# Nanobody design against UPF0235 protein DRG58_00205

The target was the bacterial UPF0235 protein DRG58_00205.

Target sequence: MSFFQPSPTGYLLKLKIVPGASQTQVAEVYGDQLKIRVAAPPQRGAANEALLAFLAQRLGISKSGLRLKSGGRDRAKVVEVLDSSPELAARLQALAPKDGK

Starting nanobody, numbered sequentially along the chain: DVQLVESGGGSVQAGGSLRLSCAASGKLDANYPYGWFRQAPGKEREGVAAGWEIFNIEYYADSVKGRFTVSLDNAENTVYLQMNSLKPEDTALYYCAANNNPYGGLMRPSAYNYWGQGTQVTVSS

Structure prediction before any mutation:
Amino acid sequence: MSFFQPSPTGYLLKLKIVPGASQTQVAEVYGDQLKIRVAAPPQRGAANEALLAFLAQRLGISKSGLRLKSGGRDRAKVVEVLDSSPELAARLQALAPKDGK
Amino acid sequence: DVQLVESGGGSVQAGGSLRLSCAASGKLDANYPYGWFRQAPGKEREGVAAGWEIFNIEYYADSVKGRFTVSLDNAENTVYLQMNSLKPEDTALYYCAANNNPYGGLMRPSAYNYWGQGTQVTVSS
């Protein structure tokens, strides 16, 4: 089950946000979603901003190459990645944690 | 190296149908995307339809959705574009495109590294 898929313009990432973390990090793959623990203040939009910054850093792309497609206030989110390079697919796969299995 | 050869183009009246074929001379890997693009004179090449078998995904331009169907025949190493209810606006040179790398952005020409020479479709009113 993959948490990302190709789109007309790049890739779509299916995410589940777990609030209340001390640091933003990937937790696990659950079904077709990547669970990400997010550390952000309770202010509106702060969690989304922290999420996009985290993804940009992990994927090695500009934050402008990421767009929240859905789930603005929901924990289930879809983020569009506008970069479509072959290296991006490998970086997307590498977001999933290796937990010994 | 993969070479792509389109066929099935021609002239048709509005409302008619055509089926384009794209035969590959080398092996098309079902793990990689394939697509159809078109270019009218004075316009940029635009994505028409694209598929990627391992993701079970097909995308269509809004202007052709519901009228066109893309498919891959793995046994015949051939990509098809079924075009129904054709309109004069569909007049263009149609290109088949394929890849041997996992590029996203299926409706972007820059995502593909193998291209055919094109087949002309002309739709008269």
């Amino acid at each position: 089950m993959s948490f990302f898929q190709p789109s007309p313009t790049g890739y779509l990432l299916k995410l589940k946000i777990v609030p209340g973390a001390s640091q933003t990090q990937v937790a696990e793959v659950y079904g077709d979603q990547l669970k990400i623990r997010v550390a952000a203040p309770p202010q509106r939009g702060a969690a989304n901003e922290a999420l996009l910054a985290f993804l940009a850093q992990r994927l090695g792309i500009s934050k402008s190459g990421l767009r929240l497609k859905s789930g603005g206030r929901d924990r289930a989110k879809v983020v569009e990645v506008l970069d479509s390079s072959p290296e991006l697919a490998a970086r997307l796969q590498a977001l999933a944690p290796k937990d010994g299995k | 190296d993969v070479q792509l050869v389109e066929s099935g183009g021609g002239s048709v009246q509005a409302g008619g149908s055509l089926r384009l074929s794209c035969a590959a001379s080398g092996k098309l890997d079902a793990n990689y995307p394939y697509g159809w693009f078109r270019q009218a004179p004075g316009k940029e090449r635009e994505g028409v339809a694209a598929g990627w078998e391992i993701f079970n995904i097909e995308y269509y331009a809004d202007s052709v959705k519901g009228r066109f169907t893309v498919s891959l025949d793995n046994a015949e190493n051939t990509v098809y574009l079924q075009m129904n209810s054709l309109k004069p606006e569909d007049t263009a040179l149609y290109y088949c495109a394929a890849n041997n790398n996992p590029y996203g952005g299926l409706m972007r020409p820059s995502a593909y590294n193998y291209w055919g020479q094109g087949t002309q479709v002309t739709v008269s009113s």

Nothing here was measured, and every structure and outcome came from computational prediction.

## Across the binder's CDR loops

Round 1 swapped Ala30 to Arg in CDR1 and Met107 to Phe in CDR3, which was predicted to be damaging. Neither the starting nanobody nor this variant settled into a reliable position on the target, so no contacts could explain the difference. The start remained the working design.

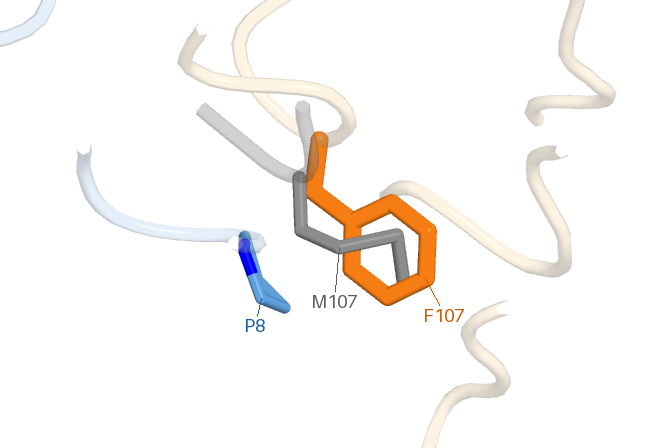
Met107 to Phe near target Pro8, with the old side chain gray, the new one orange and target residues blue. These views use one predicted model apiece and draw its polar contacts as dashes; only those that persist from model to model count as bonds in the text.

Round 2, Tyr59 to Arg in CDR2 with Arg108 to Ile in CDR3, was also predicted to be damaging. One loop gained a positive charge and the other lost one, but the placement stayed uncertain and the pair was dropped.

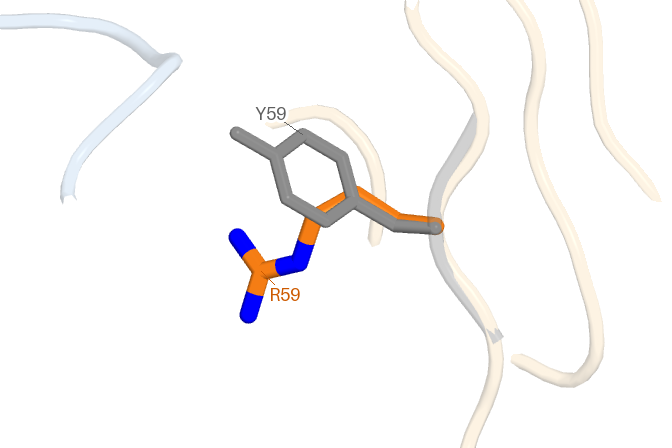
Tyr59 to Arg, with no target residue close enough to draw.

In round 3, Tyr59 to Leu and Pro102 to Tyr came out as damaging in the prediction. Removing an aromatic ring from CDR2 and adding one to CDR3 gave no dependable interface to interpret.

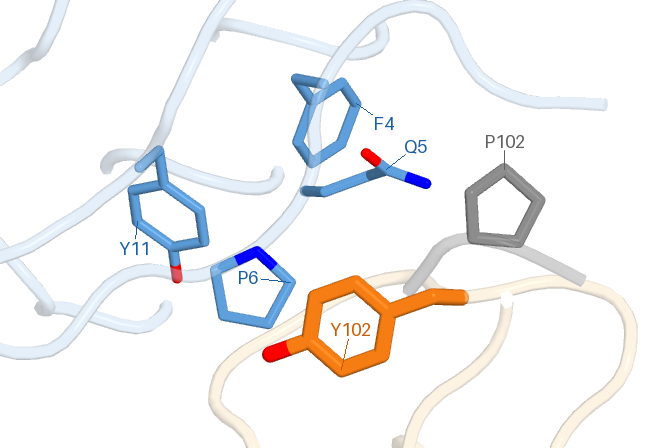
Pro102 to Tyr with target Phe4, Gln5, Pro6 and Tyr11.

Round 4 combined Tyr59 to Leu, Tyr103 to Met and Leu106 to Trp, and the set was predicted to be damaging. All the new side chains were hydrophobic, yet the nanobody still found no clear site.

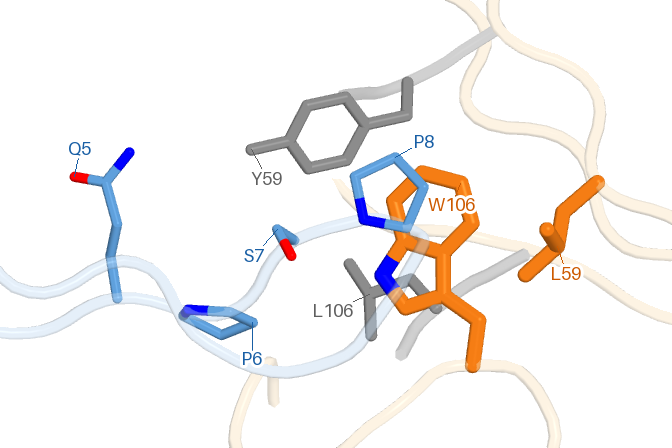
Leu106 to Trp and Tyr59 to Leu beside target Gln5 through Pro8.

For round 5, Trp52 to Met and Phe55 to Ile, the prediction was again damaging. These swaps replaced aromatic rings in CDR2 with smaller nonpolar groups, and the docking remained unresolved.

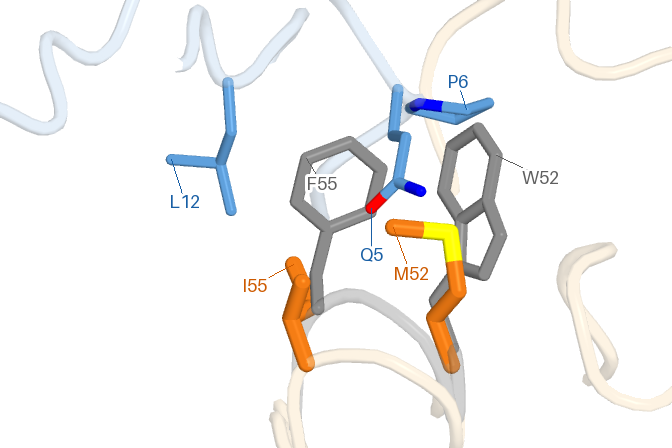
Phe55 to Ile and Trp52 to Met with target Gln5, Pro6 and Leu12.

Round 6 paired Tyr59 to Arg with Leu106 to Phe and was predicted to be damaging. There were again no trustworthy contacts to compare, and the starting sequence was kept.

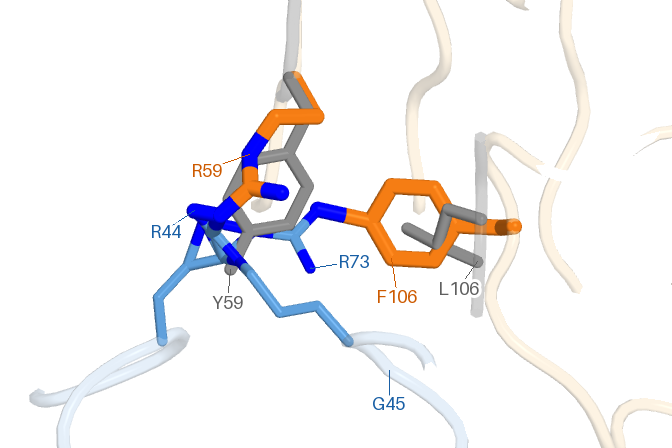
Tyr59 to Arg and Leu106 to Phe, with target Arg44, Gly45 and Arg73 drawn.

## CDR2 and the middle of CDR3

Round 7 swapped Ile57 to Val and Tyr103 to Arg, a pair predicted to be advantageous. The nanobody now took up a well-defined position. Its Arg103 lay against target Pro86, while Val57 only grazed target Gln5 and Pro6. Arginine's long, flexible chain can rest on a proline ring while keeping its charged tip exposed, which may have suited this loop, though the swaps were not tested separately. Both entered the working design.

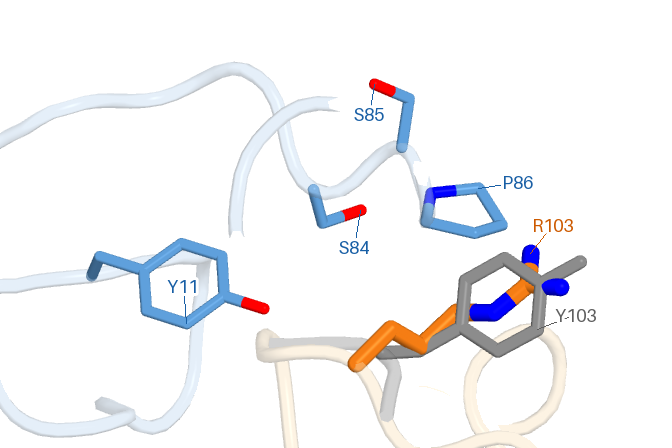
Tyr103 to Arg among target Tyr11, Ser84, Ser85 and Pro86.

Round 8 reverted Arg103 to Tyr and swapped Arg108 to Gln, with a damaging result predicted. Arg103 had rested on target Pro86, and Arg108 had packed against target Thr9 and hydrogen bonded to its backbone. Without them the placement became uncertain again. That fitted a role for Arg103, but the second swap could also have contributed.

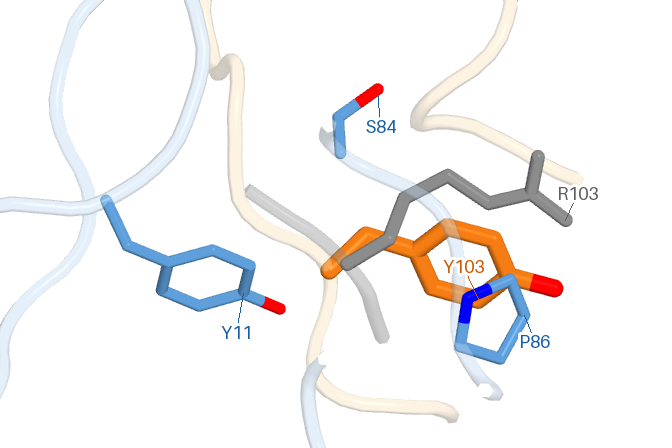
Arg103 to Tyr near target Tyr11, Ser84 and Pro86.

Phe55 to Arg and Arg108 to Thr, in round 9, were predicted to be damaging too. Phe55 had covered Gln5 and Pro6 on a target strand, and aromatic rings stack well against proline. A charged side chain was plausibly a poor substitute, although the binder also gave up Arg108's hydrogen bond to target Thr9. No stable arrangement remained.

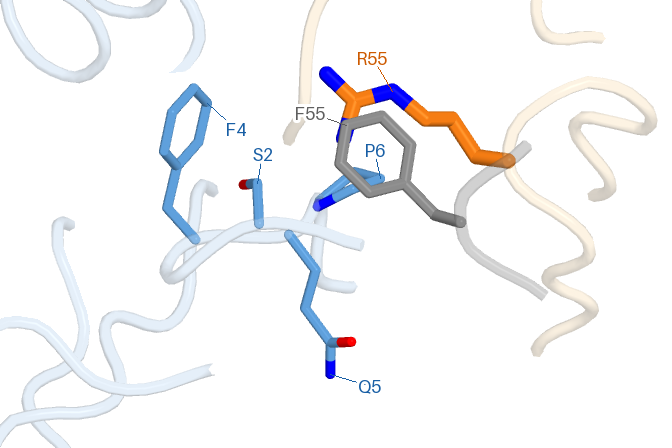
Phe55 to Arg beside target Ser2, Phe4, Gln5 and Pro6.

Round 10, Trp52 to Phe with Leu106 to Ser, was predicted to be severely damaging. Both original residues had packed against target Pro6, and Leu106 had also made backbone hydrogen bonds with target Ser7 and Pro8. Serine has the same backbone groups but little nonpolar surface. Losing the leucine's packing may therefore have loosened CDR3 and cost the binder its defined position, though the Trp52 swap could have shared the blame.

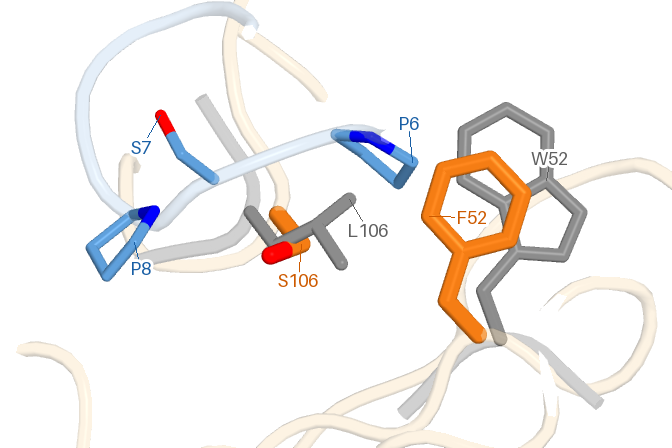
Leu106 to Ser and Trp52 to Phe with target Pro6, Ser7 and Pro8.

In round 11, the prediction for Gly104 to Val and Arg108 to Tyr was strongly damaging. The backbone of Gly104 had hydrogen bonded to target Tyr11, and Arg108 had engaged target Thr9. The variant had no reliable docking. Glycine allows close approach and unusual backbone angles, so a branched valine may not have fitted there. The round 7 sequence stayed the working design.

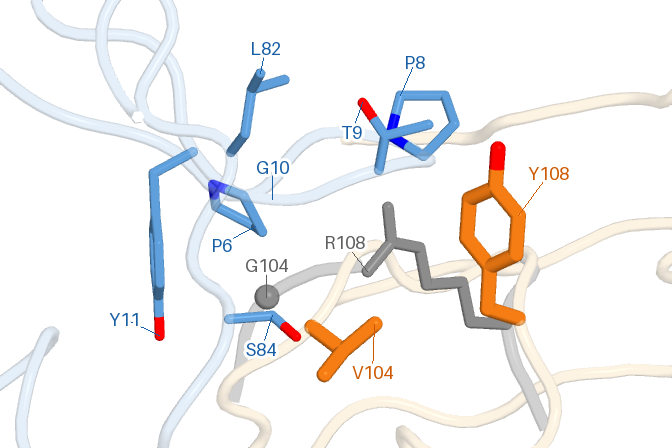
Gly104 to Val and Arg108 to Tyr with target Pro6, Pro8 through Tyr11, Leu82 and Ser84.

Round 12 brought Met107 to Phe and Arg108 to Leu, which were predicted to be advantageous. Like the methionine, Phe107 packed on target Pro8 and shared a backbone hydrogen bond with it, and its flat, rigid ring may have matched the proline better. Leu108 still packed on target Thr9 but could not supply arginine's hydrogen bond, so that bond was evidently dispensable. Binder Leu106 also gained packing against target Ser7.

Both swaps were carried forward. Phe107 had been part of the damaging pair in round 1, but with a different partner swap and before the nanobody had a defined site.

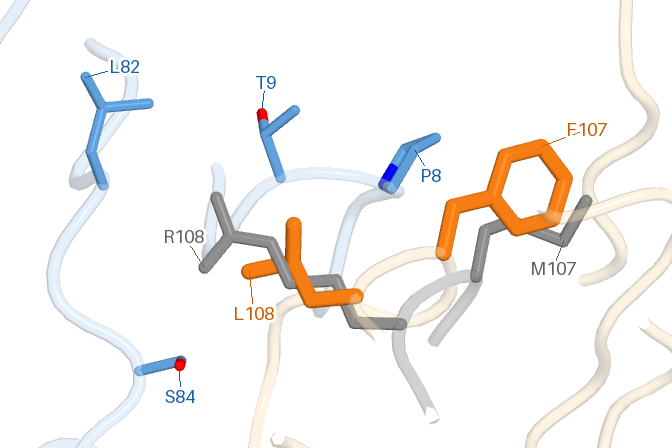
Arg108 to Leu and Met107 to Phe near target Pro8, Thr9, Leu82 and Ser84.

## The flanks of CDR3 and the neighboring loops

Round 13 tried Asn56 to Gly, Ala111 to Ser and Asn113 to Ser, and these were predicted to be tolerated, with essentially no change. None of the original residues had consistently touched the target, and afterward only Ser111 brushed target Ser84. Small changes at the margin apparently mattered little, and they were not kept.

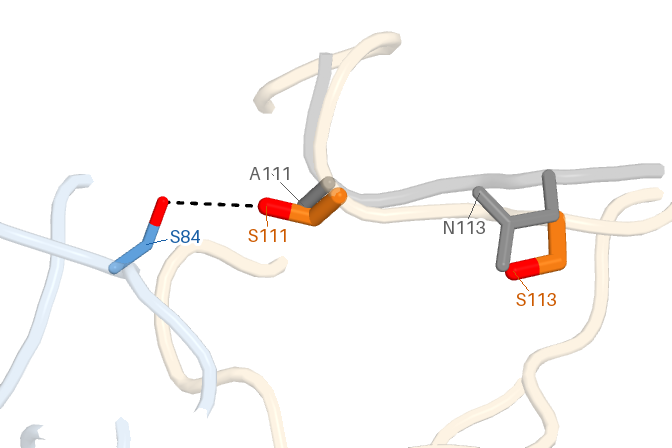
Ala111 to Ser and Asn113 to Ser, with target Ser84 drawn.

In round 14, Pro33 to Ser, Trp52 to Ser and Pro102 to Ile were together predicted to be advantageous. Pro102 had only skimmed target Pro86, whereas Ile102 packed against Ala89 in a target helix, a natural nonpolar match. Ser52 kept just a trace of the tryptophan's contact with target Pro6, and position 33 in CDR1 had no lasting contact either way.

Elsewhere, binder Val57 now packed on target Gln5 and Arg103 hydrogen bonded to the backbone of target Ser84, while Leu108 lost its packing on target Thr9. Removing a bulky ring and two prolines may have let the loops reseat. All three swaps joined the working design. Doing without Trp52 here also made Leu106 to Ser the likelier culprit in round 10.

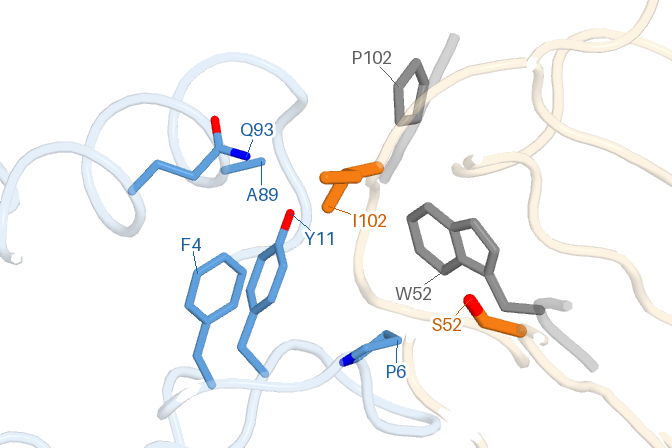
Pro102 to Ile and Trp52 to Ser with target Phe4, Pro6, Tyr11, Ala89 and Gln93.

Round 15, Glu53 to Ile with Ala111 to Ser, was predicted to be tolerated and roughly neutral. Position 53 made no consistent contact before or after, and Ser111 lightly touched target Ser84. Binder Val57 and Ile102 lost their packing on target Gln5 and Ala89 without an evident penalty, suggesting that those contacts were secondary. The working design stayed as it was.

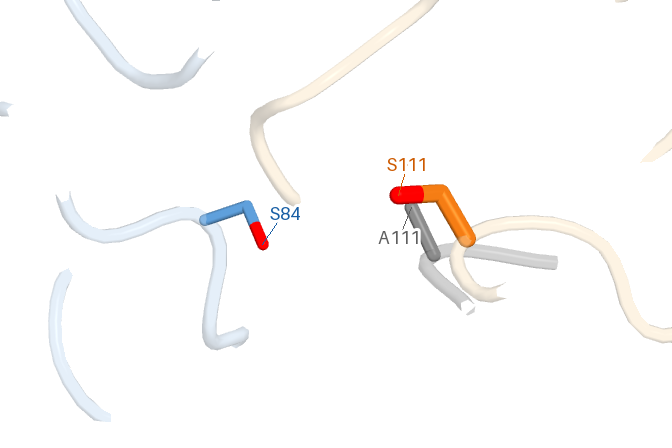
Ala111 to Ser next to target Ser84.

For round 16, Asn101 to Gly and Ala111 to Ser, the predicted effect was advantageous. Neither residue at position 101 held on to the target, and Ser111 again just grazed target Ser84, so the contacts did not explain the gain. Ser111 had appeared in two neutral variants, which pointed tentatively to Gly101, perhaps through easing the shape of CDR3. Both swaps were retained.

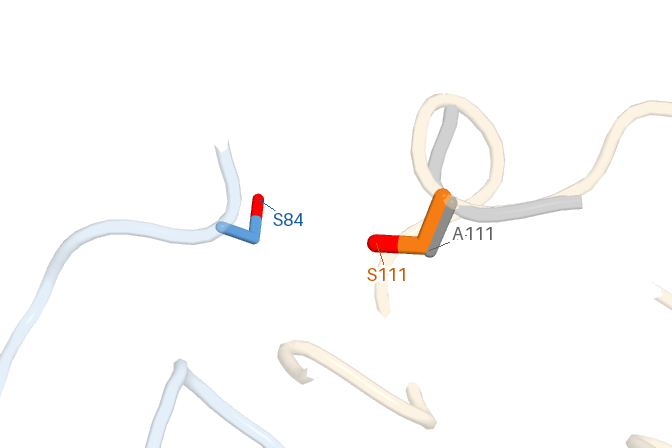
Ala111 to Ser alongside target Ser84.

Round 17 swapped Gly104 to Leu and Ser111 to Ile, and was predicted to be heavily damaging. With the docking now uncertain, neither Gly104's backbone hydrogen bond to target Tyr11 nor Ser111's light touch on target Ser84 could be confirmed. As in round 11, a side chain at 104 may have crowded the interface, though the bulkier Ile111 could have done so too.

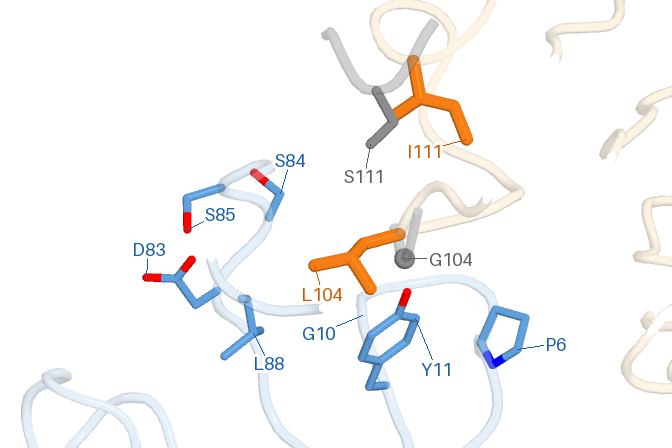
Gly104 to Leu and Ser111 to Ile with target Pro6, Gly10, Tyr11, Asp83 through Ser85 and Leu88.

Round 18 combined Tyr59 to Pro, Arg103 to Trp and Ser111 to Gly, a set predicted to be very damaging. Tyr59 had lain across target Pro6, Ser7 and Pro8, hydrogen bonding to target Gln5 and the Pro6 backbone. Arg103 had packed on target Ser85 and Pro86 and bonded to the Ser84 backbone, which Ser111 sat near. Proline lacks tyrosine's ring and hydroxyl, and tryptophan lacks arginine's flexible reach. Either loss could explain why the binder no longer docked convincingly, and the swaps were discarded.

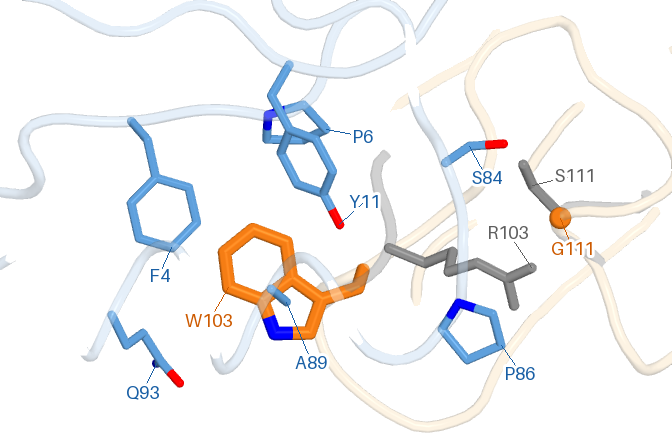
Arg103 to Trp and Ser111 to Gly with target Phe4, Pro6, Tyr11, Ser84, Pro86, Ala89 and Gln93.

## The whole interface

The best design came from round 16 and carried the swaps of rounds 7, 12, 14 and 16. It was predicted to be far better than the start, with a confidently modelled interface.

Final sequence: DVQLVESGGGSVQAGGSLRLSCAASGKLDANYSYGWFRQAPGKEREGVAAGSEIFNVEYYADSVKGRFTVSLDNAENTVYLQMNSLKPEDTALYYCAANNGIRGGLFLPSSYNYWGQGTQVTVSS

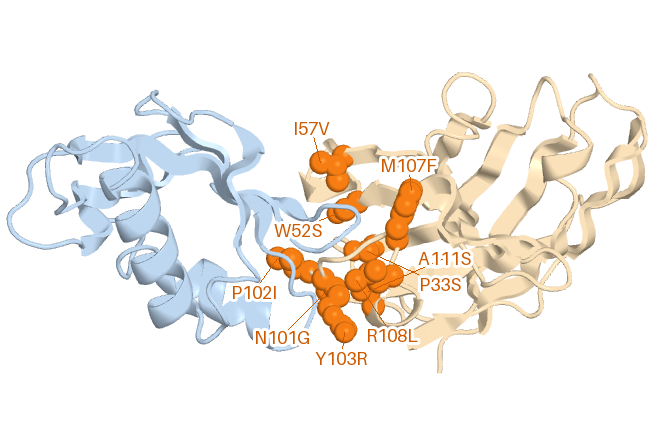
The final complex, with the target pale blue, the binder pale orange and side chains that differ from the start as orange spheres.

The predictions favored covering the target's proline-rich stretch from Phe4 to Tyr11 with aromatic and nonpolar side chains. In CDR2, that meant Phe55 over target Ser2 and Phe4 through Pro6, and Tyr59 providing both packing and hydrogen bonds, with Val57 in support. In CDR3, Leu106 and Phe107 covered target Pro6 through Pro8.

Backbone fit also carried the modelled interface. Binder Gly104 bonded to target Tyr11, Gly105 to target Ser7 and Gly10, and the backbones of Leu106 and Phe107 continued that pairing. Beside it, the predictions favored a long hydrogen bond donor, Arg103, against target Ser84 through Pro86, and nonpolar Ile102 near target Ala89. Leucine served at binder position 108, and small residues at 52, 101 and 111.

The predictions argued against adding a side chain at binder position 104, putting an aromatic at 103, placing a charged residue at 55 or a small polar one at 106, and replacing Tyr59. Each of those swaps came with others, so these cautions remain inferences.